Mutating a minibinder against a bacterial cytochrome c domain-containing protein

Target sequence: MRLAVGALLLPSVVLAQGDPAKGKDLYAKHCAGCHGLSGKGDGPAAAAISPKPTDFSNKGYMAGLKDQYLFDLVQKGGAAMGKSPLIIPFGKKLKDGEIRDVNAYVRSLGR

Starting binder, a minibinder of 71 residues: MDEKAKEEFLKFALEIVRENGGSEEMIEKVKKITEAFDNSEELKALFNYLEDLKDFGKDEEVFKVLEALAQ

Co-folded model of the target and the binder:
């Protein structure tokens, strides 16, 4: 009779990820102009952008990108990462948690 | 379509065009692309992006985006 072993080995790693529900509005405000409201790289500014904005619904491509890379790209901006300077350094406008929220939403567009 | 959103976007866009030496022809094209928007969420997304660029001192890039969309 005793040995109530709680199976609370739930990983707490989820607590470090952003919240895609909170990221949706930030994405619409800061990312959708280029990437589109659905994340397909077809936003209203896309015709003026070279190279073409990434299609976030491409699961194969997005799976090859590490979470830290996406965080750094958004925080530091494209110029600092050797990418498009049209990606501004959102670390000056968004807190680290908000960047994680946006990137969680971006990941949800590929699912 | 939200005509107030079109008015606000156009005021912003034309100020940028005029401040960067845009022609009257470009002004008319920007008016036409603004009127042609049929989805207010897309117009807001464009507006927000251009405001971000301007906030980072990238007015020339705002002008170039408007120029590319106009033609």
């Amino acid at each position: 009779m005793r040995l109530a072993v709680g199976a609370l080995l739930l990983p707490s790693v989820v607590l470090a990820q952003g919240d895609p529900a909170k990221g949706k509005d930030l994405y619409a405000k800061h990312c959708a102009g280029c990437h589109g409201l659905s994340g397909k790289g077809d936003g209203p500014a896309a015709a003026a952008i070279s190279p073409k904005p990434t299609d976030f619904s491409n699961k194969g491509y997005m799976a090859g990108l590490k979470d830290q890379y996406l965080f750094d790209l958004v925080q530091k901006g494209g110029a600092a990462m050797g990418k498009s300077p049209l990606i501004i350094p959102f670390g000056k406008k968004l807190k680290d948690g908000e960047i994680r929220d946006v990137n969680a939403y971006v990941r949800s567009l590929g699912r | 379509m939200d005509e107030k959103a079109k008015e606000e976007f156009l005021k912003f866009a034309l100020e940028i065009v005029r401040e960067n030496g845009g022609s009257e022809e470009m002004i008319e094209k920007v008016k036409k692309i603004t009127e042609a928007f049929d989805n207010s969420e897309e117009l807001k997304a464009l507006f927000n992006y251009l405001e971000d660029l301007k906030d980072f001192g990238k007015d020339e890039e705002v002008f170039k985006v408007l120029e590319a969309l106009a033609q």

All structures and outcomes here came from computation, and none was measured in an experiment.

The first design put isoleucine in place of Val65, which rested on the target's Ala48 from the binder's fourth helix. With this mutation, the binder was predicted to bind better, and it became the best design so far. Ile65 reached the target's Ile49 as well as Ala48, its extra carbon probably extending the hydrophobic contact. The binder's Tyr49 also gained a hydrogen bond to the backbone of the target's Leu86.

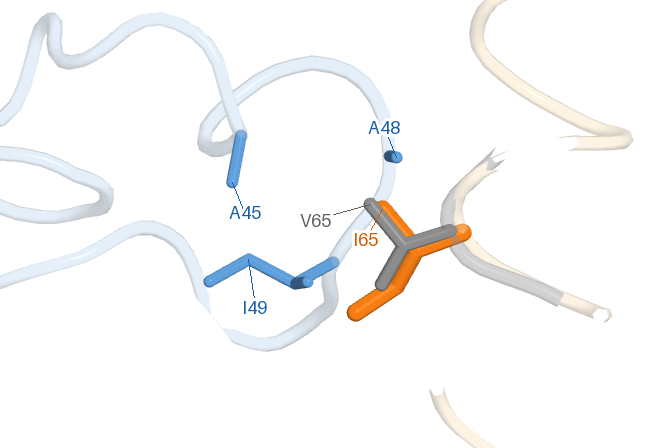
Isoleucine (new side chain, orange) in place of Val65 (old side chain, gray), with the target's Ala45, Ala48 and Ile49 (blue). Each close-up shows one of several predicted models, with close polar atoms joined by dashes; the text goes by what most predictions agree on, which may be fewer bonds.

Next came phenylalanine in place of Tyr49, which lay against the target's Cys34 and Ala45 in the third binder helix, and lysine in place of Ala68, which touched the target's Ala48. Predicted binding came out stronger, and both mutations were carried forward. Each kept its packing partners, though Phe49 gave up the hydrogen bond. The ring apparently mattered more than the hydroxyl, but neither mutation could be credited alone.

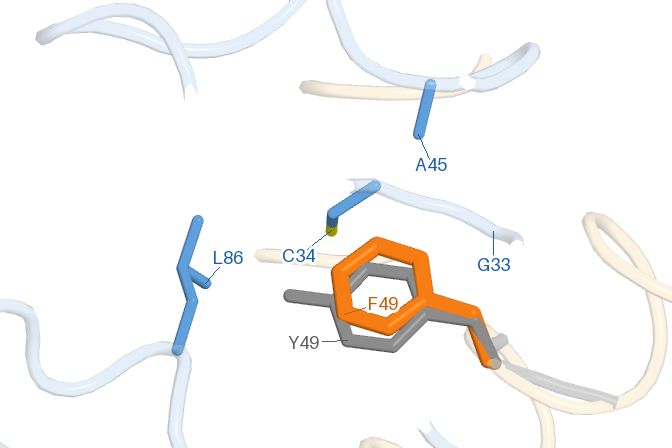
Phenylalanine in place of Tyr49, with the target's Cys34, Ala45 and Leu86.

Tyrosine in place of Lys58, a loop residue grazing the target's Pro85 and Ile88, was paired with glutamate in place of Leu69, which sat on the target's Ala48. Predicted affinity fell far below that of the best design so far, and no reliable complex emerged. A charge on a nonpolar contact was a plausible cause, though the tyrosine may have contributed.

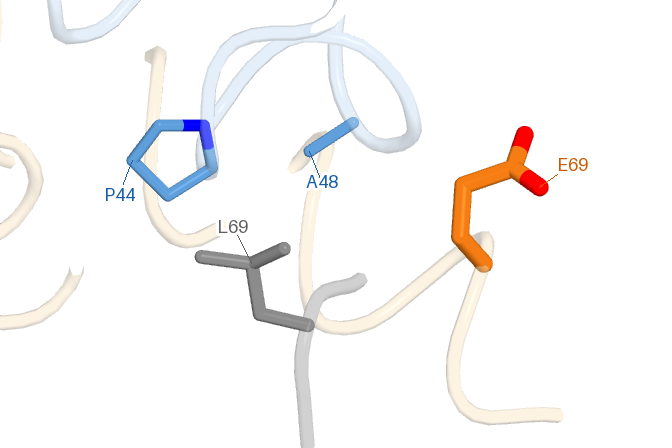
Glutamate in place of Leu69, overlaid on the earlier pose, with the target's Pro44 and Ala48.

Another design had glutamate in place of Lys44, which made no lasting target contact, and methionine in place of the loop's Lys58. The pair appeared inconsequential for predicted binding and was not kept. Glu44 stayed clear of the target, while Met58 added only a light touch on the target's Leu86.

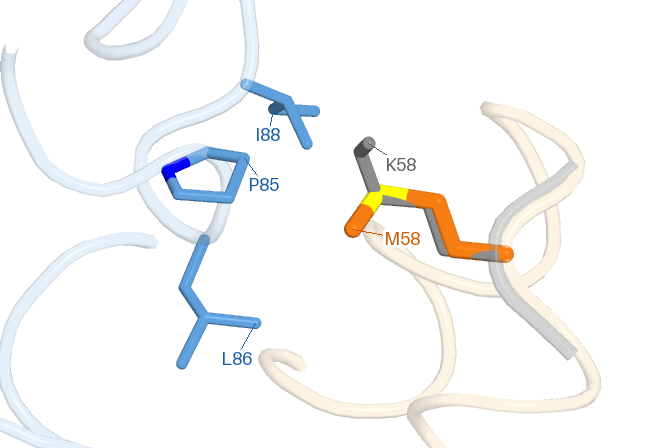
Methionine in place of Lys58, with the target's Pro85, Leu86 and Ile88.

Leucine in place of Lys58 came with phenylalanine in place of Ile65, which contacted the target's Ala48 and Ile49. Predicted binding went down sharply. Leu58 touched as lightly as lysine had, but Phe65 traded the target's Ile49 for Ala45, and the binder's Glu61 and Leu69 lost their contacts. The ring may have been too bulky to let the fourth helix settle.

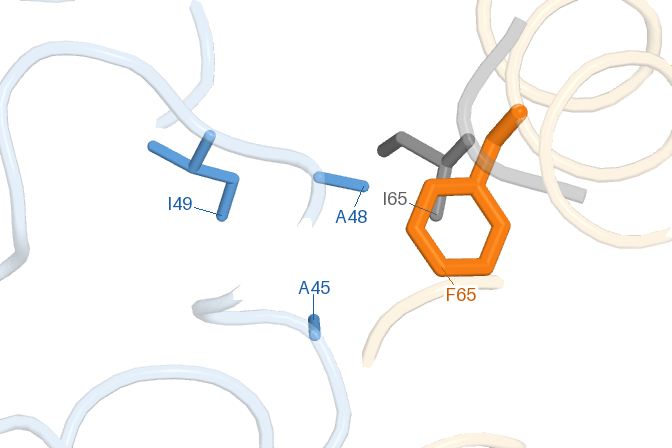
Phenylalanine in place of Ile65, with the target's Ala45, Ala48 and Ile49.

Lysine in place of Glu51 changed a third-helix residue with no steady hold on the target. It left the binder neither more nor less potent in the prediction and was set aside. Lys51 made no steady contact either, which probably explained why reversing the charge mattered so little.

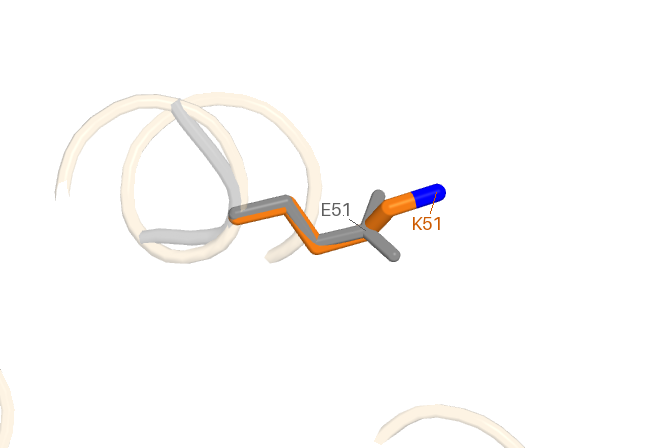
Lysine in place of Glu51, with no target residue near enough to draw.

The same helix then received lysine in place of Leu53, which packed against the target's Leu86. With this mutation, the binder was expected to bind worse. Lys53 formed a hydrogen bond to the Leu86 backbone, but the binder's Glu61 lost the target's Leu86 and Ile65 lost its Ala48. A polar bond seemed a poor trade for hydrophobic packing.

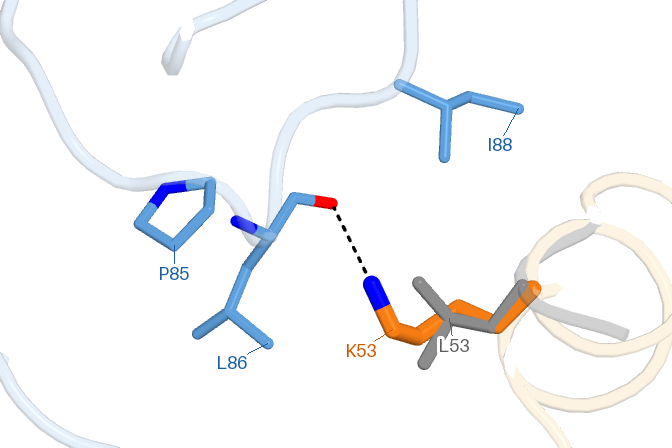
Lysine in place of Leu53, with the target's Pro85, Leu86 and Ile88.

Phenylalanine in place of Leu46, which covered the target's Pro44 and Ala45, was combined with isoleucine in place of Leu53, the partner of the target's Leu86. Modelled binding came out far weaker than for the best design so far. Phe46 kept both contacts, but Ile53 only brushed the target's Leu86 and Ile88, and the binder's Ile65 lost both its partners. Added bulk or altered branching may have upset the fit, although both side chains stayed nonpolar.

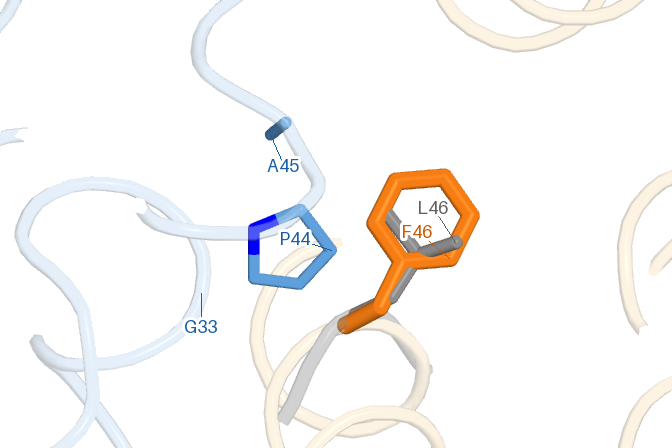
Phenylalanine in place of Leu46, with the target's Gly33, Pro44 and Ala45.

The next design carried tyrosine in place of Phe37, a loop residue against the target's Pro44, and glutamate in place of Lys68, on the target's Ala48. Predicted affinity held about level, and neither mutation was adopted. Tyr37 added a hydrogen bond to the Pro44 backbone, perhaps worth little more than one to water. Glu68 still touched Ala48, suggesting that the sign of the charge mattered little there.

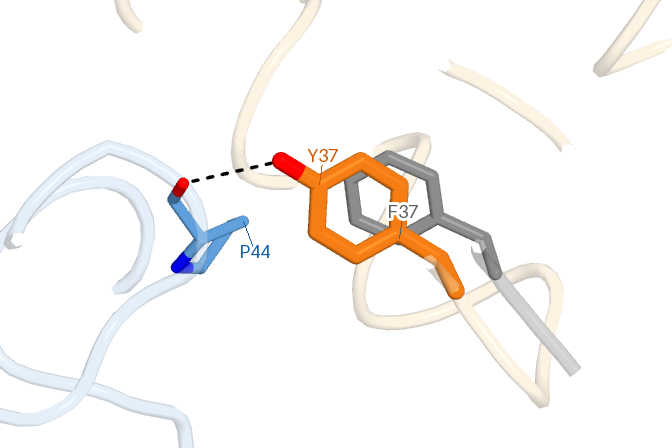
Tyrosine in place of Phe37, with the target's Pro44.

Valine in place of Leu53, next to the target's Leu86, accompanied arginine in place of Phe56, which spread from the third helix over the target's Ile88, Pro89, Lys92 and Lys93. The pair appeared highly detrimental to predicted binding. Val53 merely skimmed Ile88, and Arg56 kept only Pro89. Valine was probably too short, and arginine brought positive charge near two target lysines.

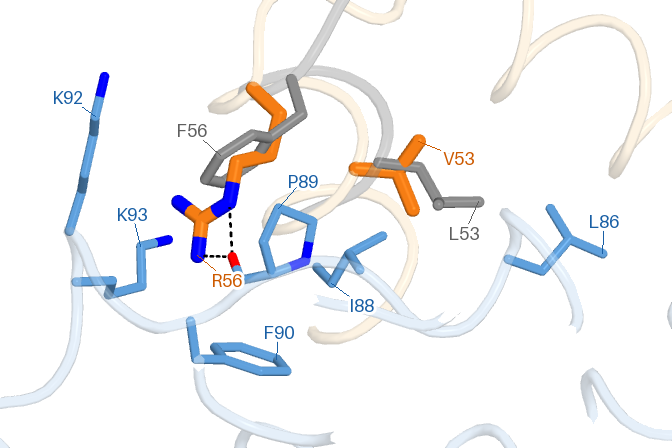
Arginine in place of Phe56 and valine in place of Leu53, with the target's Leu86, Ile88, Pro89, Lys92 and Lys93.

Isoleucine in place of Thr34, a second-helix residue without steady target contact, was tried with methionine in place of Lys58, at the fringe of the target's Pro85 and Ile88. Predicted binding went up, making this the best design so far. Ile34 stayed off the target, and Met58 again lightly touched its Leu86. The binder's Glu41 gained the target's Leu37, while Phe56 lost the target's Lys93 and Ile65 its Ala48. These contacts did not explain the gain. Since methionine's earlier pairing had been neutral, Ile34 may have helped within the binder's fold, but it was never tested alone.

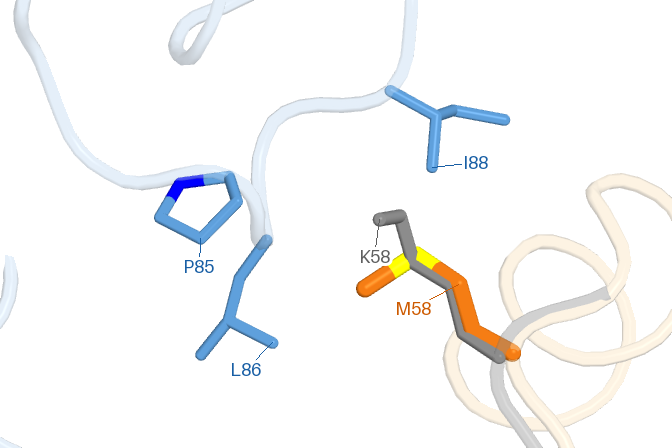
Methionine in place of Lys58, with the target's Pro85, Leu86 and Ile88.

Tryptophan in place of Phe56 enlarged the ring lying on the target's Ile88, Pro89 and Lys92. The binder was predicted to be about as potent as before, and phenylalanine stayed. Trp56 touched the same residues, so the smaller ring probably covered the useful surface already.

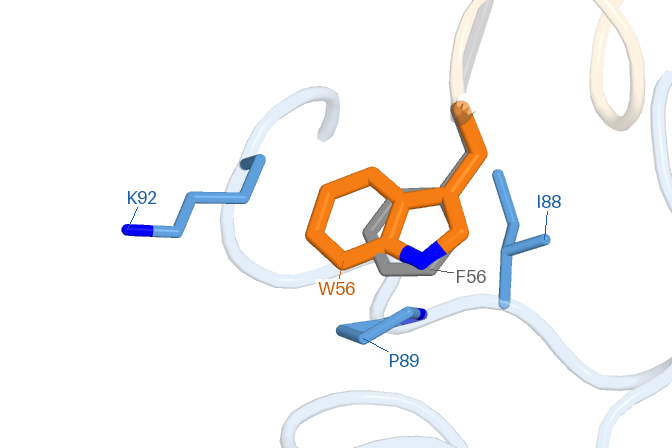
Tryptophan in place of Phe56, with the target's Ile88, Pro89 and Lys92.

The third helix next took lysine in place of Ala45, which faced the target's Ala32, and asparagine in place of Asp55, which formed a salt bridge with the target's Lys93. With these mutations, the binder was expected to bind much worse. Lys45 reached the target's Leu37 and Pro44 too, but Asn55 lost the salt bridge, and the binder's Glu41, Asp52 and Phe56 each lost a contact. Crowding, the missing charge or both could have been responsible.

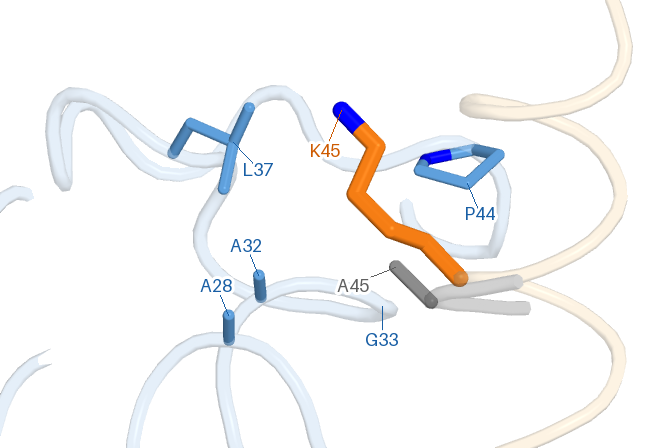
Lysine in place of Ala45, with the target's Ala32, Leu37 and Pro44.

Glutamate in place of Asp52 lengthened a third-helix residue that hydrogen-bonded to the target's His30, formed a salt bridge with its Lys93, and packed against Ile88, Phe90 and Lys93. Computed binding came out weaker. Glu52 kept both polar links but packed only against His30, and the binder's Asp55 lost its salt bridge. The site seemed to need the shorter acid.

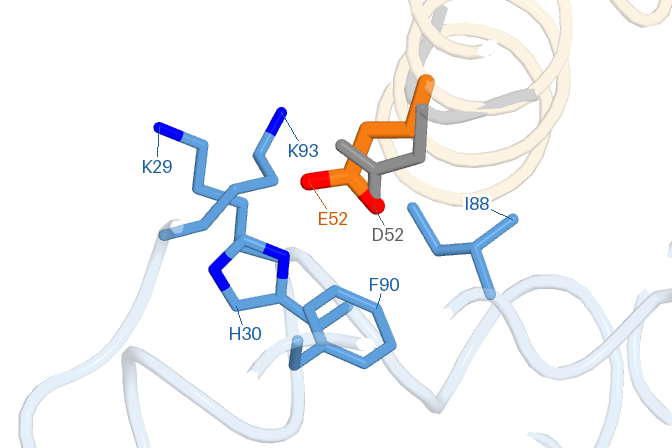
Glutamate in place of Asp52, with the target's His30, Ile88, Phe90 and Lys93.

Leucine in place of Asp52 put a nonpolar side chain amid those same contacts. Predicted affinity was lower than for the best design so far. Leu52 preserved the packing but neither polar link, and the binder's Asp55 again lost its salt bridge. Together, the two substitutions suggested that both size and charge counted here.

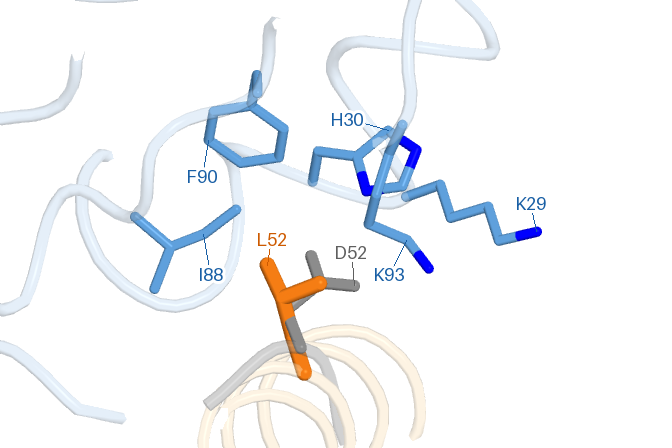
Leucine in place of Asp52, with the target's His30, Ile88, Phe90 and Lys93.

Aspartate in place of Leu53, on the target's Leu86, was joined by leucine in place of Phe56, on its Ile88, Pro89 and Lys92. The combination appeared very damaging to predicted binding, and the model found no dependable pose. Charging one hydrophobic contact while shrinking another probably left this target loop poorly covered.

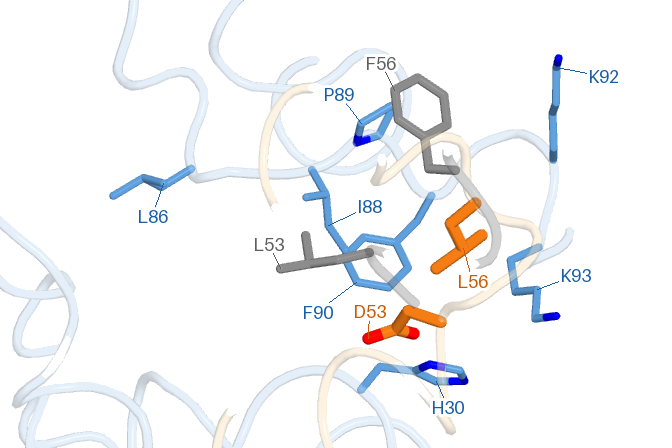
Leucine in place of Phe56 and aspartate in place of Leu53, with the target's Leu86, Ile88, Pro89 and Lys92.

Aspartate in place of Glu42, which glanced off the target's Leu37 and Pro44, came with proline in place of Leu46, on the target's Pro44 and Ala45. Predicted binding dropped steeply, leaving no trustworthy placement. Proline cannot donate a backbone hydrogen bond and may have distorted the third helix, though its effect was not isolated.

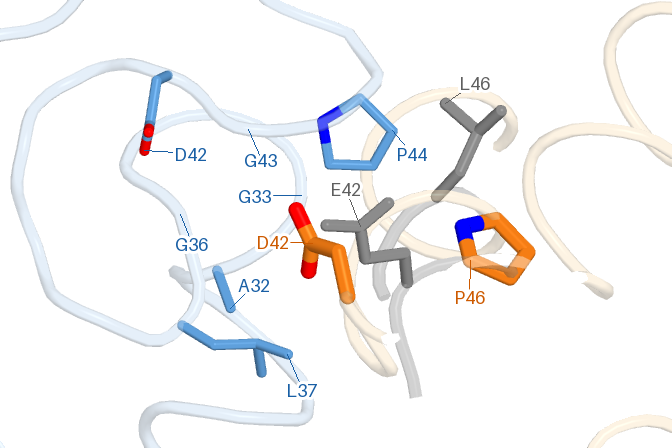
Proline in place of Leu46 and aspartate in place of Glu42, overlaid on the earlier pose, with the target's Ala32, Leu37 and Pro44.

Glutamate in place of Phe56, the ring over the target's Ile88, Pro89 and Lys92, was paired with tryptophan in place of Met58, which brushed the target's Pro85, Leu86 and Ile88. This rendered the binder less potent in the prediction. Trp58 packed against Pro85 and Leu86, but Glu56 retained only Ile88 and formed no salt bridge with the nearby lysines. The new packing apparently could not repay the lost ring.

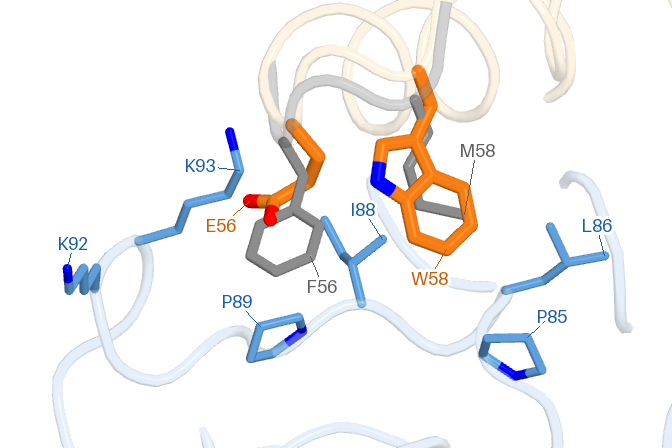
Glutamate in place of Phe56 and tryptophan in place of Met58, with the target's Pro85, Leu86, Ile88 and Pro89.

The best design overall carried Ile34, Phe49, Met58, Ile65 and Lys68. It was predicted to bind far better than the starting binder, with a confidently modelled interface.

Final sequence: MDEKAKEEFLKFALEIVRENGGSEEMIEKVKKIIEAFDNSEELKALFNFLEDLKDFGMDEEVFKILEKLAQ

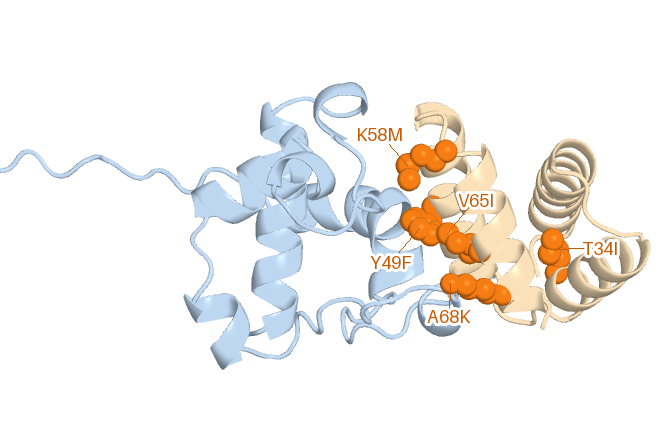
The final complex, with the target in pale blue, the binder in pale orange and the mutated side chains as orange spheres.

The predictions favored well-fitted nonpolar side chains around a small acidic cluster. On the binder, that meant leucine at 46 over the target's Pro44 and Ala45, phenylalanine at 49 over its Cys34 and Ala45, leucine at 53 against its Leu86, and an aromatic ring at 56 over its Ile88 and Pro89. Isoleucine at 65 and leucine at 69 suited the target's Ile49 and Ala48. Aspartate was preferred at 52 for the target's His30 and Lys93, supported by Asp55. Binder positions 44, 51 and 68 seemed tolerant of either charge.

The predictions disfavored lysine at binder position 53 and either a longer acid or leucine at 52. With less certainty, because these mutations came in pairs, they also argued against extra bulk at 45, 46 or 65, proline at 46, charge at 56 or 69, and removing the acid at 55.